Biochemist: How does a binder cover exposed leucine, alanine and valine while also satisfying the lysines, arginines and polar loops nearby? That is the problem at this site on an HTH HARE-type domain-containing protein from Clupeocephala.

The target sequence is: MKDKQKRKKERTWAEAARMVLENFSDAPMTPKQILHVIQTKGLKEMRGTAPLACLVTMLHSQVRGDRVKNSIFFKLPGRMSLFTLKVL

The starting minibinder is: SIEEVERLFEELEDRFNRGEDMEEAVERLIRALERLAGGREAVFFPIEIAELIREYIQLGDRAEVAPFLALLRRLLADVRRMIEAEENN

Predicted complex (target, then binder):
């Protein structure tokens, strides 16, 4: 039986968002802006019917709670959800 | 109030399921969320999701609206728990 877990070569949402923020923008971006670049540059296969919901959920999980210390993402304070990469 | 937000969310969900116009319902929900926030950052994410729902409603993209409704329901349950914890303090 062939294993359906061939996605080992497939990018995660976090990897795709990092690529956008690192390589295709030098300014903080909203999740909608990040997704647009992911789609136009083909950085991640769009499995399922809710890519923006997946991206938004991943980004917010990375900037809250226990994941904050190990996350490469930073959310700017305020009402607008702007994300960037932490300075090394 | 959280009770008002929950009633307005249920109405929005009902209109979605019936294929009825949702624009007024989502605007009322956003206003109720903004009143509930009153500086509470925990309500900012639910507001962001409600605003995305409004945008997808205006675009007629029903496929994108459904998953955001499900997410918002979960987020509102979290907001309810937070407010109940505040009231017990």
């Amino acid at each position: 039986m062939k294993d359906k877990q061939k996605r080992k070569k497939e990018r995660t949402w976090a990897e795709a968002a990092r690529m956008v923020l690192e390589n295709f923008s030098d300014a903080p971006m909203t999740p909608k802006q990040i997704l647009h670049v992911i789609q136009t540059k083909g950085l991640k296969e769009m499995r399922g019917t809710a890519p923006l919901a997946c991206l938004v959920t991943m980004l917010h999980s990375q900037v809250r709670g226990d994941r904050v210390k190990n996350s490469i993402f930073f959310k700017l304070p305020g009402r607008m959800s702007l994300f960037t990469l932490k300075v090394l | 109030s959280i009770e008002e937000v929950e009633r307005l969310f249920e109405e929005l969900e009902d209109r979605f399921n019936r294929g009825e116009d949702m624009e007024e319902a989502v605007e009322r929900l956003i206003r109720a969320l903004e009143r509930l926030a009153g500086g509470r950052e925990a309500v900012f994410f639910p507001i962001e999701i409600a605003e995305l729902i409004r945008e997808y409603i205006q675009l007629g993209d029903r496929a994108e609206v459904a998953p955001f409704l499900a997410l918002l329901r979960r987020l509102l349950a979290d907001v309810r728990r937070m407010i109940e914890a505040e009231e017990n303090n």

Structural biologist: Every structure and outcome here is a prediction, with no binding measurement behind it.

Biochemist: In binder helix 3, F45 rests against target V56 and H60. What does F45→H do?

Structural biologist: Predicted binding is essentially unchanged, so F45 stays. Histidine hydrogen-bonds to target H60 but leaves V56, perhaps an even trade.

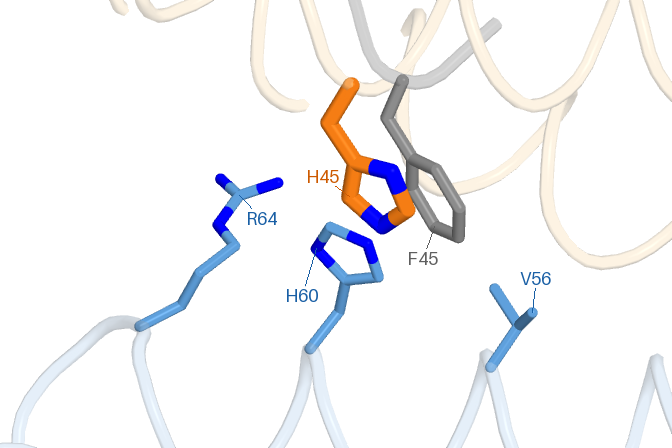
F45→H near target V56, H60 and R64, with the old side chain gray, the new one orange and target residues blue. Throughout, dashed lines are the polar contacts of just the one model drawn; the text goes by what most predictions agree on, which may be fewer bonds.

Biochemist: In helix 4, binder F68 covers target L52 and A53. What about F68→W?

Structural biologist: It comes out behind in the prediction. The tryptophan cannot be placed reliably, so its contacts offer no explanation.

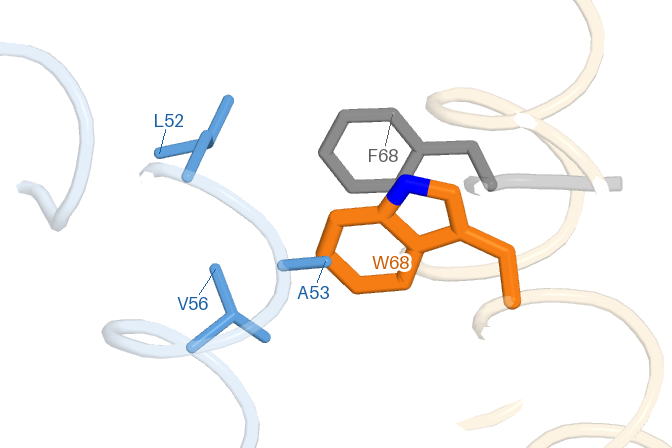
F68→W with target L52, A53 and V56.

Biochemist: The binder's own L52, in helix 3, meets target L52. How does L52→Y fare?

Structural biologist: The modelled interaction gets much stronger, making this the best design so far. Tyrosine keeps target L52 and also reaches K32 and V56, while binder E41 gains a salt bridge to target K75. A larger ring with a polar tip plausibly suits this border between hydrophobic and charged surface.

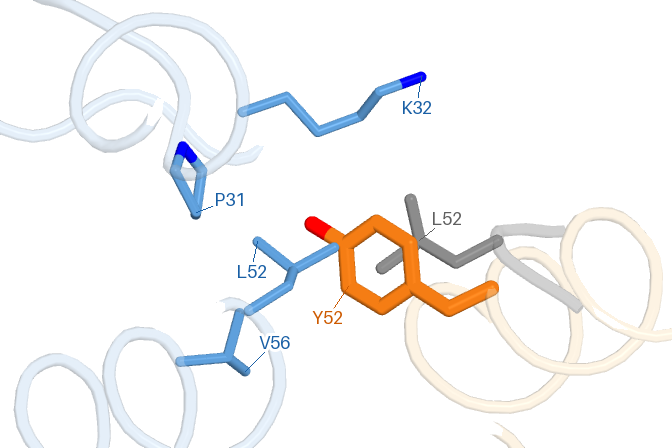
Binder L52→Y with target P31, K32, L52 and V56.

Biochemist: Binder P67, in helix 4, now lies against target A50 and A53. What follows from P67→G?

Structural biologist: Predicted binding is improved, and G67 is carried forward. Glycine only grazes target A53, but binder E64 now contacts target L52 and hydrogen-bonds to the backbone of L52 and A53. Removing the proline ring may let this helix settle closer. That apparently outweighs losing the E41 salt bridge, binder E48's hydrogen bond to target H60 and binder Y52's contact with target V56.

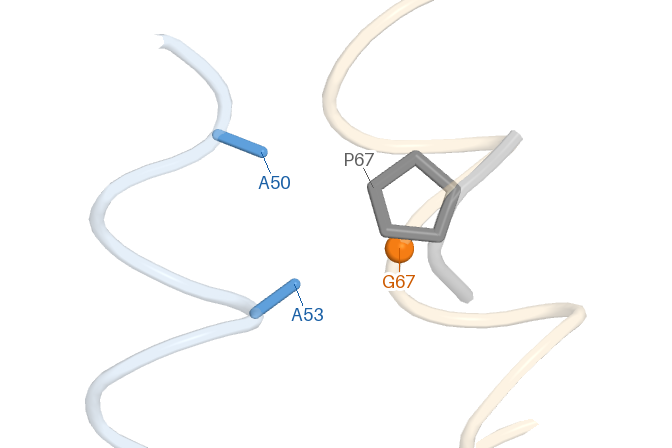
P67→G beside target A50 and A53.

Biochemist: And F44→Y, where the binder's helix 3 ring leans on target R79?

Structural biologist: It is predicted to be neutral and is not kept. Tyrosine makes the same contact, so the hydroxyl seems to add little.

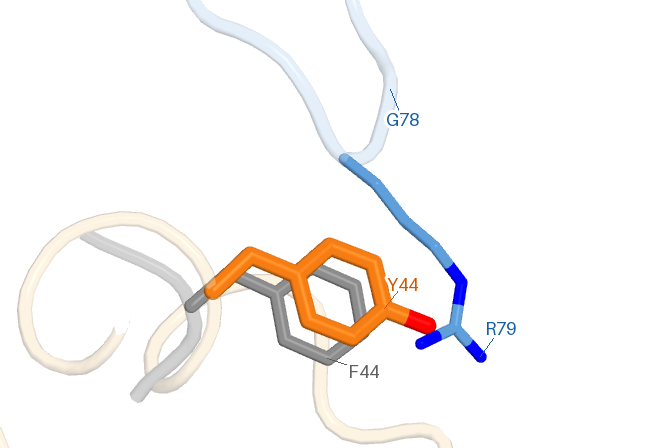
F44→Y with target G78 and R79.

Biochemist: Binder E64, in helix 4, touches target A50 and L52 besides making those backbone bonds. What happens with E64→V?

Structural biologist: The variant falls far behind the best design so far in the prediction. Valine only brushes target T49, and its side chain cannot hydrogen-bond. The contacts lost with G67 return, but helix 4 loses others with target V56, H60 and R64, suggesting that glutamate positions the whole helix.

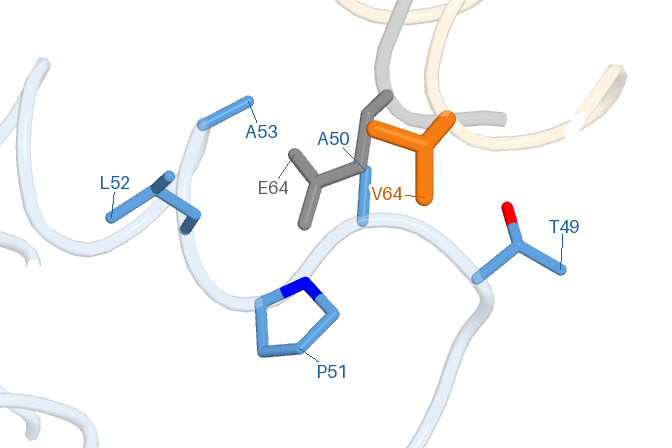
E64→V with target T49, A50, P51, L52 and A53.

Biochemist: Binder I47, in helix 3, just reaches target R79. Does I47→M matter?

Structural biologist: The prediction stays level, and I47 remains. Methionine's contact is equally marginal, as one might expect at the interface's edge.

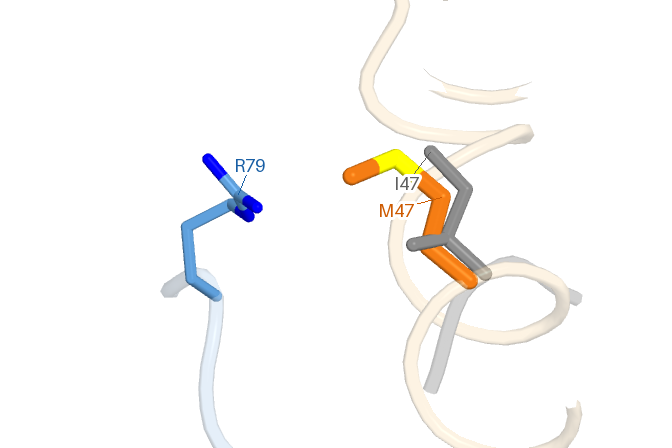
I47→M near target R79.

Biochemist: What about E64→S, replacing the binder glutamate that bonds to the backbone of target L52 and A53?

Structural biologist: Predicted binding is reduced. Serine makes only faint contact with target A50 and A53. Although polar, it is probably too short to reproduce glutamate's hydrogen bonds.

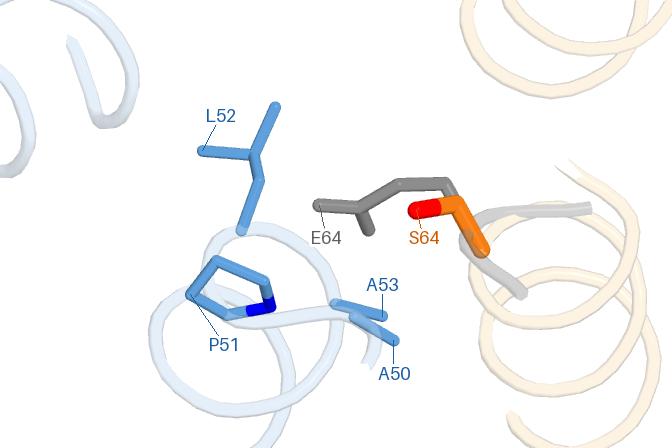
E64→S with target A50, P51, L52 and A53.

Biochemist: Binder I49, in helix 3, skims target V56. How does I49→V compare?

Structural biologist: It is predicted to be neutral, so I49 stays. Valine has no consistent target contact, suggesting that the original one contributes little.

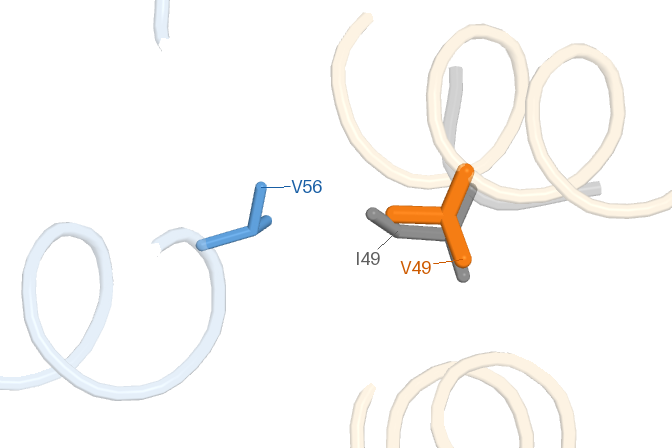
I49→V near target V56.

Biochemist: Binder L75, in helix 4, sits against target H60. What does L75→M give?

Structural biologist: It comes out ahead in the prediction and joins Y52 and G67 in the best design so far. Methionine still meets H60, while binder F45 gains target K75, S81 and F83, and binder A63 eases away from target T49. The flexible, unbranched chain may allow better seating around F45.

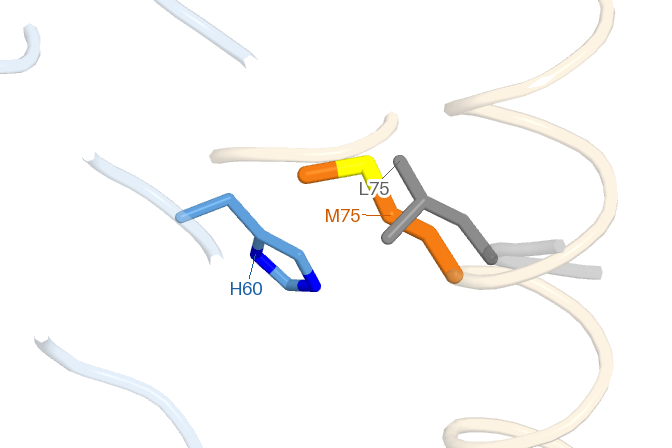
L75→M beside target H60.

Biochemist: That leaves binder A63, in helix 4, hardly touching target T49 and A50. And A63→W?

Structural biologist: Predicted binding is about the same, and alanine is retained. Tryptophan does lie against T49, but covering this loop residue apparently earns little.

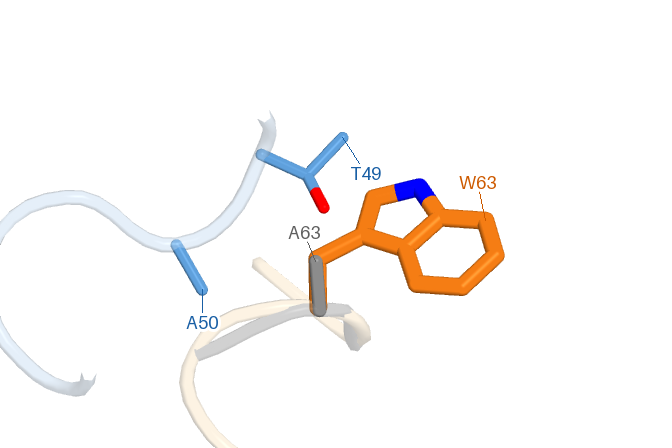
A63→W with target T49 and A50.

Biochemist: Binder E48, in helix 3, contacts target S81 and hydrogen-bonds to both its side chain and its backbone. What about E48→L?

Structural biologist: The modelled interaction gets much weaker. Leucine lies against target H60 instead. It offers no partner for the serine's polar groups, which probably accounts for the cost.

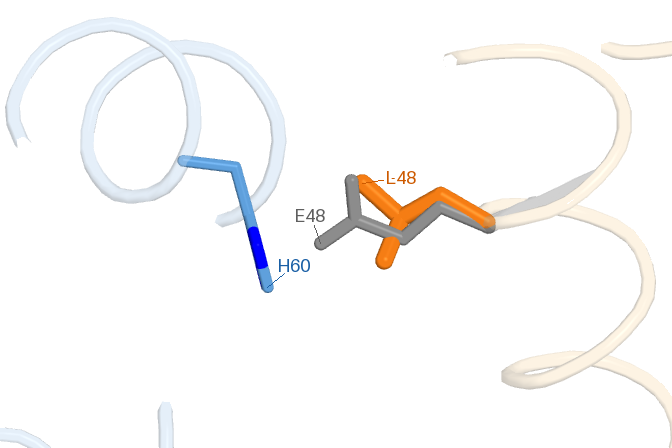
E48→L near target H60, with the old binder overlaid on the new pose.

Biochemist: Binder Y56, also in helix 3, rests on target L52. How does Y56→I do?

Structural biologist: It is predicted to be strongly deleterious. Isoleucine makes no lasting target contact. Despite some new contacts elsewhere, binder F45 loses target V56 and S81, and binder E48 loses its backbone bond. The ring's reach may help hold helix 3 in place.

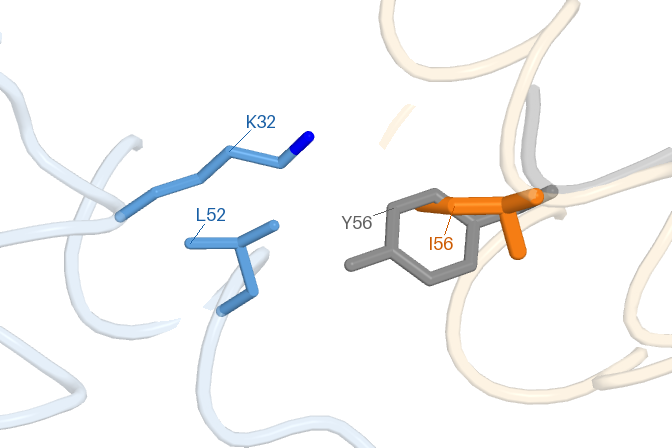
Y56→I with target K32 and L52.

Biochemist: In helix 2, binder E34 forms a salt bridge with target R79. What does E34→D change?

Structural biologist: Predicted binding is effectively unchanged, so E34 stays. The shorter aspartate scarcely reaches R79, implying that this bridge is dispensable, perhaps because water competes for both charges.

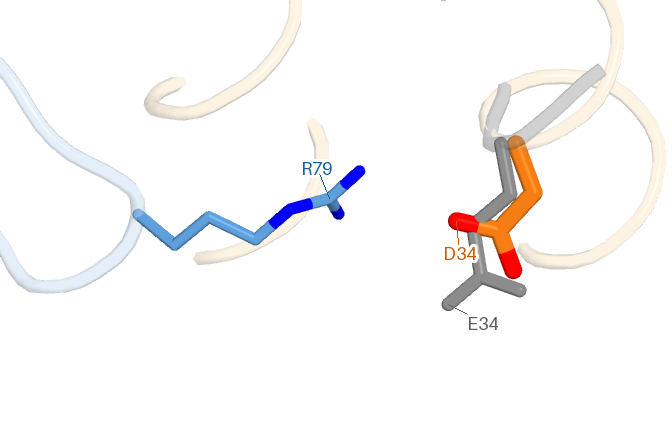
E34→D near target R79.

Biochemist: Binder G67 has just a glancing contact with target A53. What happens with G67→V?

Structural biologist: Predicted binding is sharply reduced. Valine touches target A50 and A53, as proline does, but binder F45 loses target V56 and S81, and binder E48 loses its backbone bond. Bulk here probably acts as a wedge, gaining local contact while disturbing the wider fit.

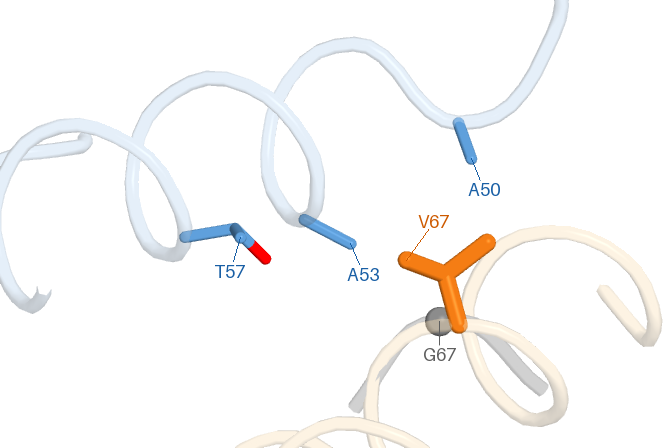
G67→V with target A50, A53 and T57.

Biochemist: Binder F68 now spans target L52, A53 and V56. And F68→Q?

Structural biologist: That variant comes out far behind in the prediction. Glutamine keeps only A53, while binder E41 loses target P77 and G78, and binder F45 loses target K75. A polar amide is likely a poor cover for this hydrophobic patch.

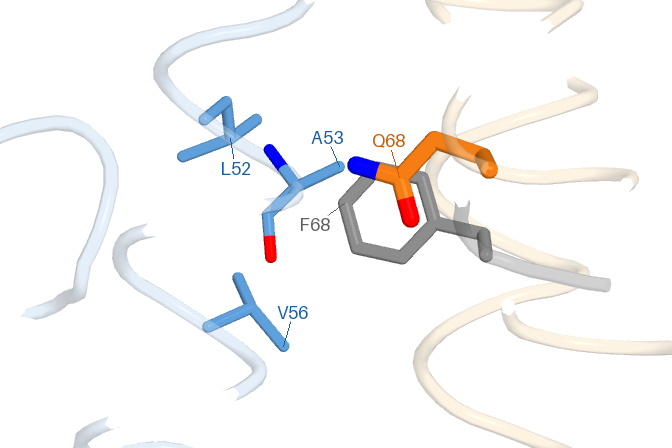
F68→Q with target L52, A53 and V56.

Biochemist: Which design is best overall?

Structural biologist: The one carrying L52→Y/P67→G/L75→M. It is far ahead of the start in the prediction, and its interface is modelled with confidence.

Its sequence is: SIEEVERLFEELEDRFNRGEDMEEAVERLIRALERLAGGREAVFFPIEIAEYIREYIQLGDRAEVAGFLALLRRMLADVRRMIEAEENN

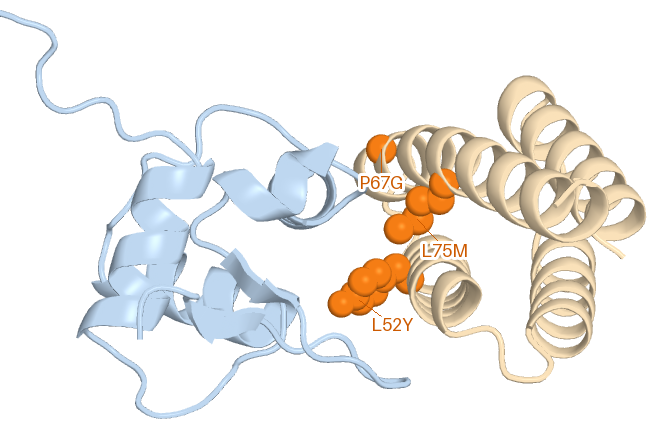
The final complex, with the target pale blue, the binder pale orange and the substitutions L52→Y/P67→G/L75→M marked by orange spheres.

Biochemist: So what does this target want from a binder?

Structural biologist: The predictions favor aromatic side chains at binder Y52, Y56 and F68 around target L52. They also favor two glutamates as hydrogen-bonding anchors: E64 for the backbone of target L52 and A53, and E48 for target S81. Glycine does best of the residues tried at binder position 67, and methionine beats leucine at 75, against target H60. Binder F45 makes broad contact, although histidine does about as well in the starting design.

The substitutions tried at binder positions 34, 44, 47, 49 and 63 matter little. The predictions argue against adding bulk at 67, putting leucine at 48 or a short side chain at 64, removing the ring at 56, and replacing F68 with either polar glutamine or larger tryptophan.